Designing a nanobody against a Flavobacteriales HPt domain

The nanobody covers a helical surface of an HPt domain-containing protein from Flavobacteriales, where nonpolar side chains lie beside serines, threonines and charged residues. All structures and outcomes here are computed, so each verdict on binding is a prediction from a modelled interface score.

Target sequence: MEKLYTRKNLEVIANGDDSFVKLMLETFYSSCRKAMEEVKEALVSEDFETIGKIAHKIKPSVDTVAPALSESVRKVEAIPDNNDVELVQLFVESLSATLDQLQTDLG

Starting nanobody: QVQLAESGGGLVQPGGSLRLSCSASGGDLDLDSMGWYRQAPGKQRELVASILLDLGGKTNYADSVKGRFTISRDNVEKRVYLEMNNLKPEDTAVYYCNAIIYLKQYWGQGTQVTVSS

Numbering runs sequentially along each chain, without an antibody scheme. Substitutions are always in the binder, and target residues are marked as such. Each design is compared with the parent sequence, the best so far.

1. Q: What follows from tyrosine in place of Asp54 in CDR2 and glutamine in place of Tyr102 in CDR3? A: The modelled interaction gets much stronger, and this becomes the parent sequence. Position 54 trades a hydrogen bond to target Ser30 for packing on target Arg33 and Lys34, whose long chains suit a ring. Gln102 keeps the packing on target Lys57 and Ile58, while its amide hydrogen-bonds to target Ser31 and Ser61. Either substitution could be responsible.

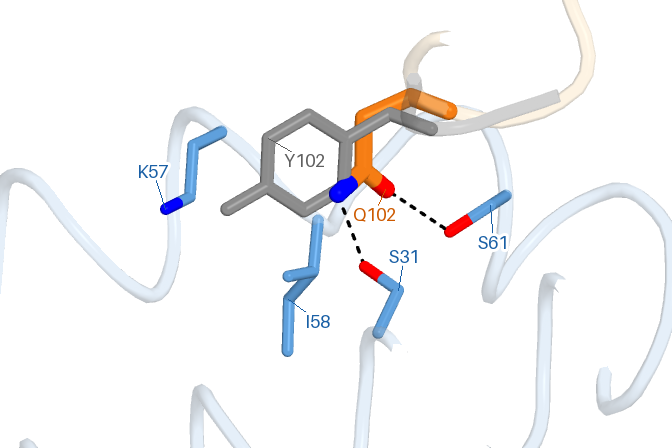
Glutamine (orange) in place of Tyr102 (gray), with target Ser31, Lys57, Ile58 and Ser61 (blue). Here and below, any dashes link polar atoms that lie close in one sampled model; only those that persist from model to model count as bonds in the text.

2. Q: How does phenylalanine in place of Leu31 (CDR1) fare with serine in place of Gly56 (CDR2)? A: The design is inferior by the score. Neither position contacts the target steadily, before or after. Binder Asp32 and Gln102 lose their hydrogen bonds to target Ser31, although binder Ser33 gains one to target Thr27, which suggests an indirect shift of the loops.

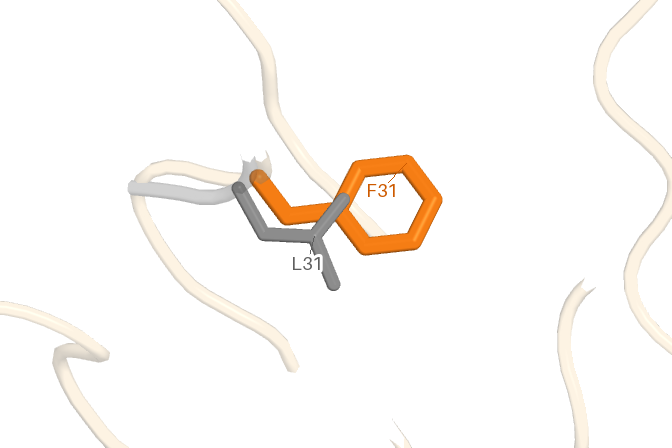
Phenylalanine in place of Leu31, with no target residue near enough to draw.

3. Q: What about asparagine in place of Asp32, methionine in place of Tyr54 and phenylalanine in place of Leu103? A: Together they are predicted to be strongly deleterious, and no reliable pose emerges. In the parent sequence, Asp32 bonds to target Ser31, Tyr54 lies on target Arg33 and Lys34, and Leu103 rests against target Met24, Ser61 and Thr64. The blame cannot be apportioned.

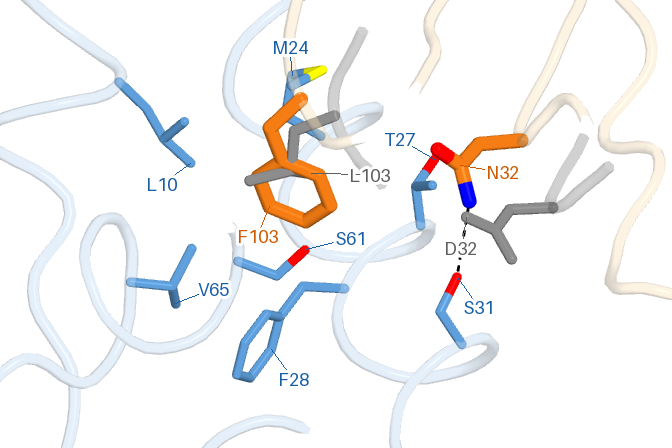
Phenylalanine in place of Leu103 and asparagine in place of Asp32, with target residues including Met24, Phe28 and Ser31.

4. Q: What does threonine in place of Leu103 do alone? A: The modelled interaction gets much weaker, and the binder's placement becomes uncertain. Shorter and more polar, threonine probably cannot reproduce leucine's nonpolar fit against target Met24, Ser61 and Thr64.

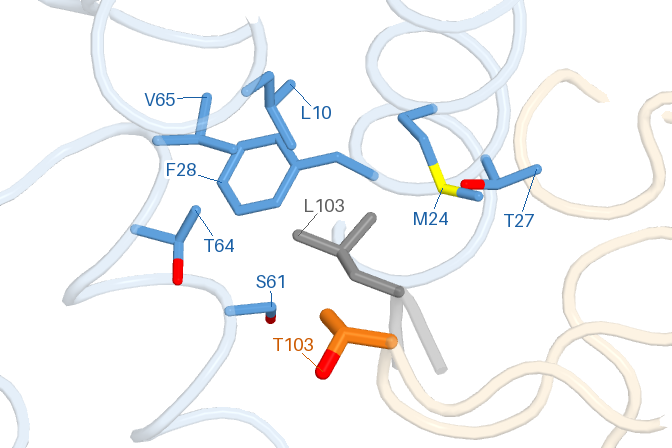
Threonine in place of Leu103, laid onto the parent's pose, with target residues including Met24, Ser61 and Thr64.

5. Q: Suppose we put glutamate in place of Asp30, aspartate in place of Ser50 and tyrosine in place of Leu52? A: The design is far inferior by the score, with no dependable pose. Asp30 originally forms salt bridges with target Lys34 and Lys57, Ser50 grazes target Leu23, and Leu52 packs on target Thr27. Extra length, charge beside a nonpolar residue, or bulk could each contribute.

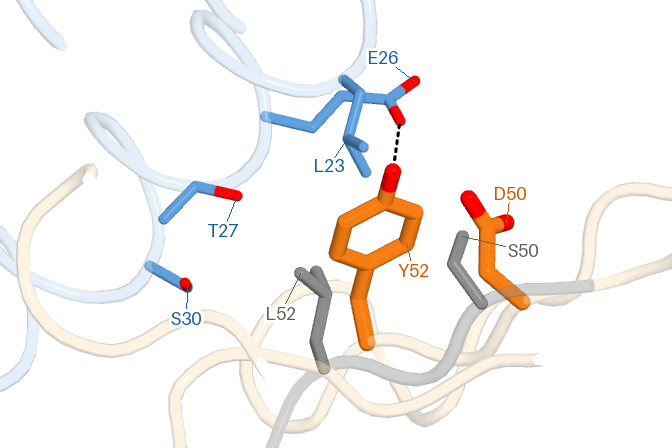
Tyrosine in place of Leu52 and aspartate in place of Ser50, with target Leu23, Glu26, Thr27 and Ser30.

6. Q: What happens with lysine in place of Asp30 and asparagine in place of Tyr54? A: The pair is predicted to be highly deleterious, leaving the docking unresolved. Lysine would bring positive charge toward target Lys34 and Lys57, and asparagine removes the ring from target Arg33 and Lys34. Both are plausible causes.

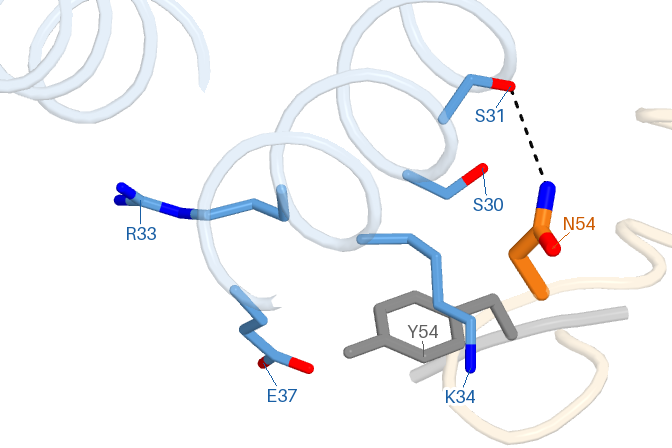
Asparagine in place of Tyr54, with target Ser30, Ser31, Arg33, Lys34 and Glu37.

7. Q: How about alanine in place of Ser33, serine in place of Gly56 and leucine in place of Ile101? A: The design is superior by the score and becomes the parent sequence. Ala33 brushes target Thr27 as serine did, and Ser56 still has no steady contact. Leu101 now just reaches target Lys57, with which binder Asp28 gains a salt bridge. That pairing may help, but no substitution is isolated.

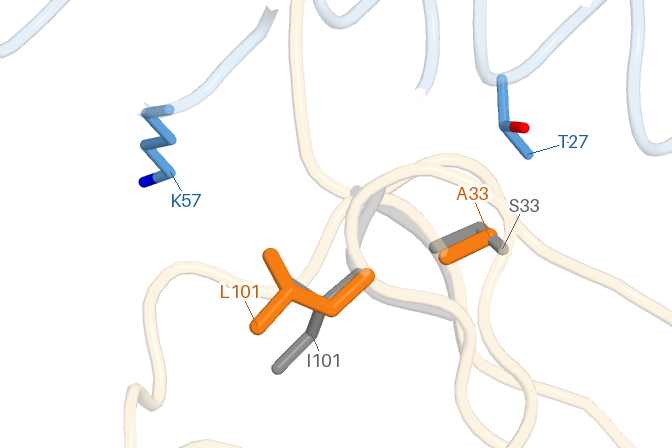
Alanine in place of Ser33 and leucine in place of Ile101, with target Thr27 and Lys57.

8. Q: What comes of arginine in place of Asp30 and methionine in place of Ser50? A: The modelled interaction weakens sharply. Position 50 packs on target Leu23 either way. Arg30 pairs with target Glu38 but sits near the like charges of target Lys34 and Lys57, so repulsion replacing aspartate's salt bridges is the likely cost.

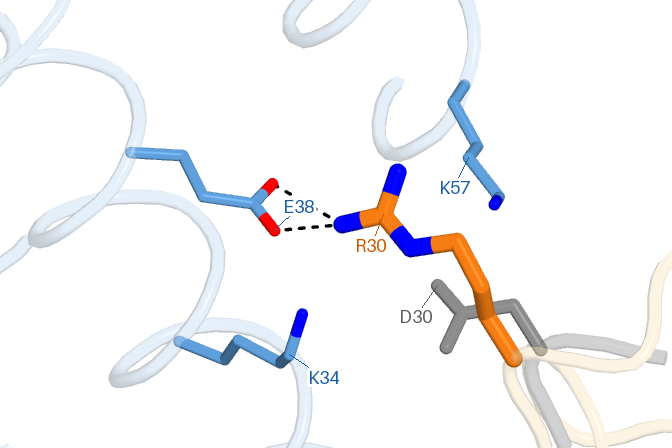
Arginine in place of Asp30, with target Lys34, Glu38 and Lys57.

9. Q: What is the effect of glutamate in place of Asp30 with threonine in place of Leu101? A: It is predicted to be deleterious. Glu30 keeps the salt bridges to target Lys34 and Lys57 but lies near negative target Glu38. Thr101 no longer touches target Lys57, binder Asp28 loses its bridge there, and binder Asp32 loses its bond to target Ser31. Preserving charge does not suffice in this combination.

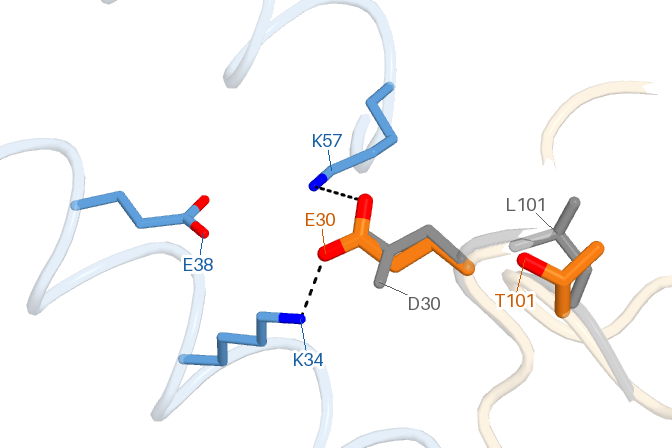
Glutamate in place of Asp30 and threonine in place of Leu101, with target Lys34, Glu38 and Lys57.

10. Q: How does CDR3 respond to leucine in place of Ile100 and methionine in place of Leu101? A: The design is far inferior by the score. Position 100 keeps target Leu23 and Thr27 but exchanges target Met24 for Phe20. Met101 and binder Asp28 disengage from target Lys57, and binder Gln105 leaves target Met24. Shape seems to matter here, beyond nonpolar character.

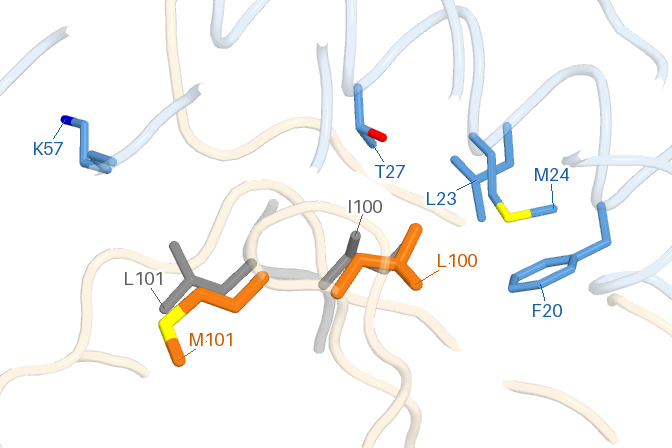
Leucine in place of Ile100 and methionine in place of Leu101, with target Phe20, Leu23, Met24, Thr27 and Lys57.

11. Q: What if we put aspartate in place of both Tyr54 and Lys58? A: The pair is predicted to be roughly neutral, and the parent sequence stays. Asp54 gives up packing on target Lys34 to hydrogen-bond with target Ser30. Position 58 loses its salt bridge to target Glu26, and binder Asn60 its hydrogen bond there. The new bond may compensate, or these Glu26 contacts may count for little.

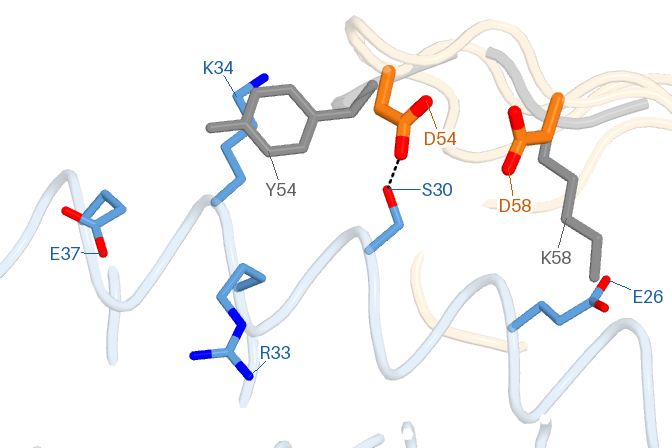
Aspartate in place of Tyr54 and Lys58, with target Glu26, Ser30, Arg33, Lys34 and Glu37.

12. Q: What results from tryptophan in place of both Ile100 and Gln105? A: The modelled interaction is far weaker, without a trustworthy pose. The original pair covers target Phe20, Leu23, Met24 and Thr27. Although this patch is largely nonpolar, it may lack room for such large rings.

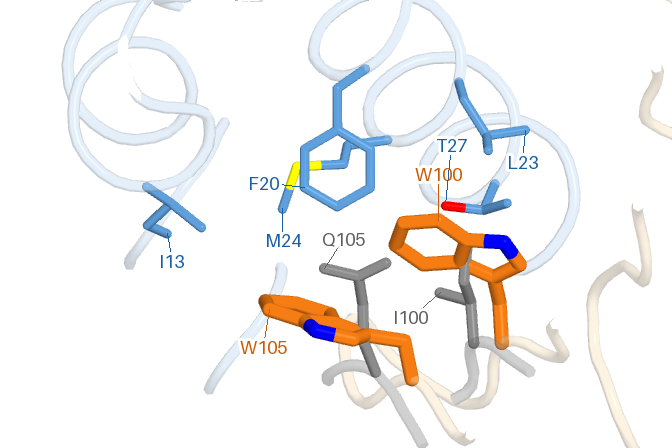
Tryptophan in place of Ile100 and Gln105, with target Ile13, Phe20, Leu23, Met24 and Thr27.

13. Q: How does methionine in place of Ser50 fare with proline in place of Leu55? A: The pair is predicted to be beneficial and is carried forward. Met50 still packs on target Leu23. Pro55 only skims target Ser30, but binder Tyr54 gains a backbone hydrogen bond to that serine, perhaps because proline constrains the loop. Methionine's presence here also points toward arginine as the trouble in design 8.

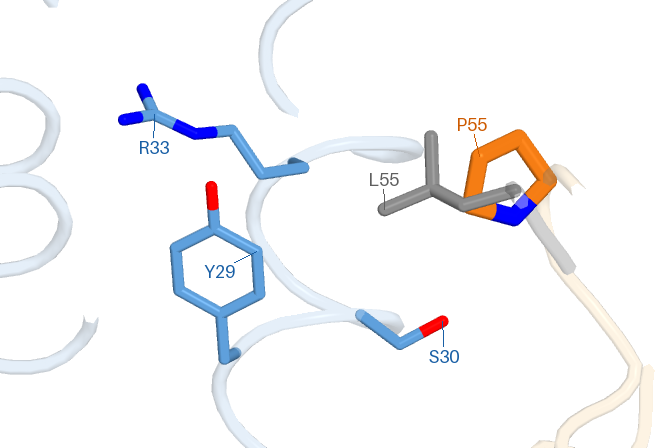
Proline in place of Leu55, with target Tyr29, Ser30 and Arg33.

14. Q: What does threonine in place of Tyr54 do? A: It is predicted to be strongly deleterious. The backbone bond to target Ser30 and the packing on target Arg33 and Lys34 give way to a glancing contact with Ser30. Binder Ile100 also leaves target Leu23 and Thr27, so the disturbance apparently spreads.

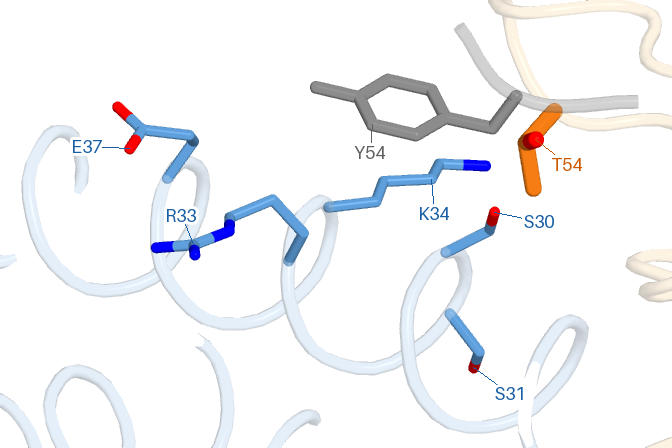
Threonine in place of Tyr54, with target Ser30, Ser31, Arg33, Lys34 and Glu37.

15. Q: And glycine in place of Tyr54? A: The modelled interaction gets much weaker. Glycine hardly meets target Ser30, and binder Leu52 loses target Thr27. Position 54 seems to need a firm hold, whether through tyrosine's contacts or the hydrogen bond aspartate makes in design 11.

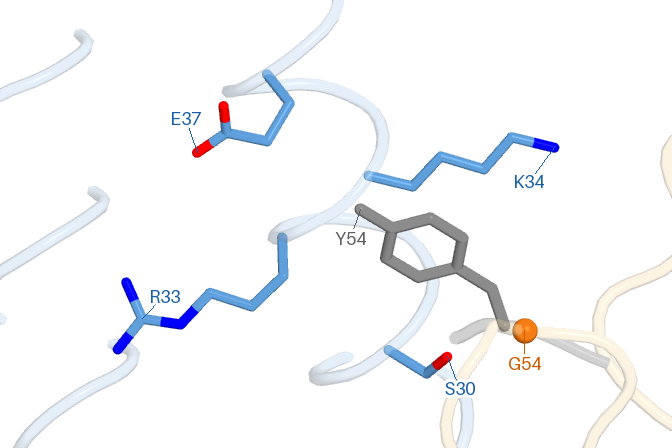
Glycine in place of Tyr54, with target Ser30, Arg33, Lys34 and Glu37.

16. Q: What follows from glutamate in place of Asp30 and phenylalanine in place of Leu52? A: By the score, the design is far inferior. Phe52 extends the packing from target Glu26 and Thr27 to Leu23 and Ser30. However, position 30 loses its salt bridges while staying near target Glu38, and binder Asp28 and Lys58 lose theirs too. The ring may displace the binder, though glutamate could share responsibility.

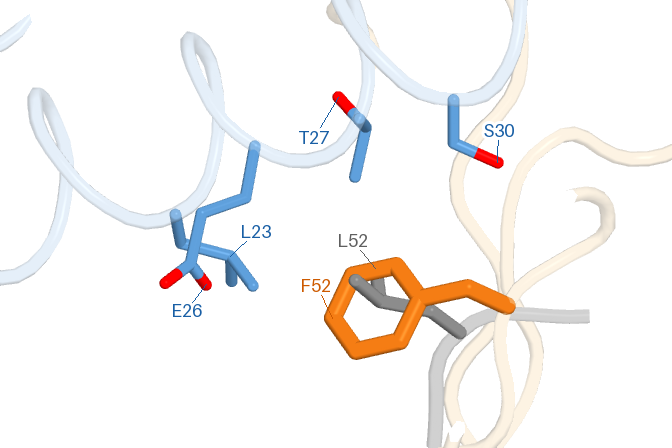
Phenylalanine in place of Leu52, with target Leu23, Glu26, Thr27 and Ser30.

17. Q: What does isoleucine in place of Leu52 achieve? A: The modelled interaction gets stronger, giving a new parent sequence. Both isomers pack on target Glu26 and Thr27, so the contacts do not explain the gain. Branching nearer the backbone may give a better fit.

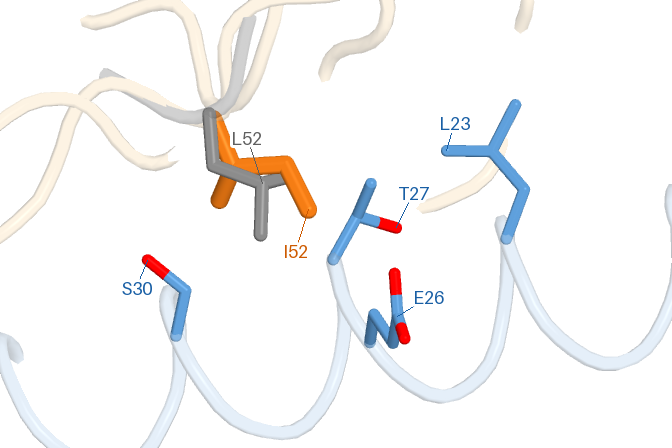
Isoleucine in place of Leu52, with target Leu23, Glu26, Thr27 and Ser30.

18. Q: What happens with tyrosine in place of Ile52? A: It is predicted to be highly deleterious. Tyrosine adds packing on target Leu23 and a hydrogen bond to target Glu26. Yet binder Asp30 loses its bridges to target Lys34 and Lys57, and binder Tyr54 shifts from target Lys34 toward Ser30 and Glu37. As with phenylalanine, local gains seem to cost charge pairing elsewhere.

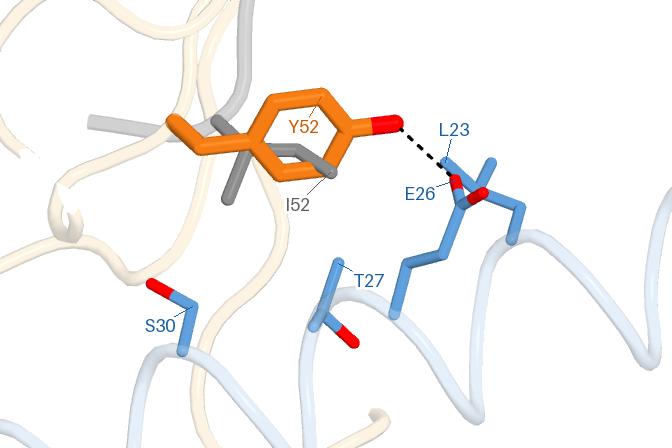
Tyrosine in place of Ile52, with target Leu23, Glu26, Thr27 and Ser30.

The best overall is design 17, far superior to the start by the score and with a confidently modelled interface. Its substitutions are Ala33, Met50, Ile52, Tyr54, Pro55, Ser56, Leu101 and Gln102.

Final nanobody: QVQLAESGGGLVQPGGSLRLSCSASGGDLDLDAMGWYRQAPGKQRELVAMIILYPSGKTNYADSVKGRFTISRDNVEKRVYLEMNNLKPEDTAVYYCNAILQLKQYWGQGTQVTVSS

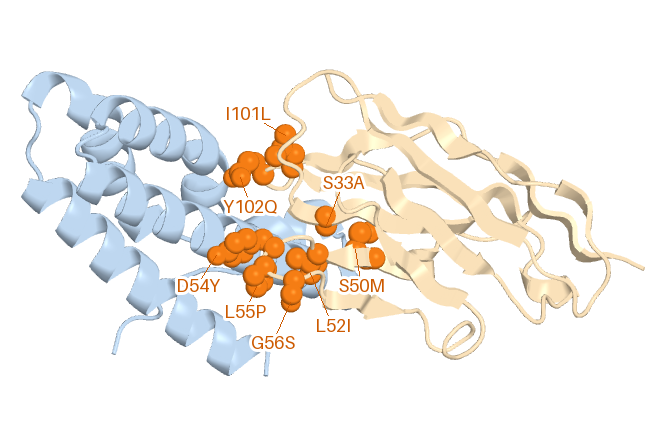
The final complex, with the target pale blue, the binder pale orange and side chains that differ from the start as orange spheres.

The predictions favor aliphatic side chains fitted to the target's nonpolar patch: binder Ile100 on target Leu23, Met24 and Thr27, binder Leu103 on target Met24, Ser61 and Thr64, and binder Ile52 on target Glu26 and Thr27. Around these, they favor binder Asp30 facing target Lys34 and Lys57, supported by binder Asp28, and binder Tyr54 lying on target Arg33 and Lys34 with its backbone bonded to target Ser30. Binder Asp32 and Gln102 supply polar partners for target Ser31, though their separate contributions are untested.

The predictions argue against aromatic rings at binder position 52, threonine at 103, and threonine or glycine at 54. With less certainty, because other substitutions accompany them, they also disfavor positive charge or glutamate at 30 and tryptophan at 100 and 105. Extra contacts are best avoided when they cost the salt bridges to the target's lysines.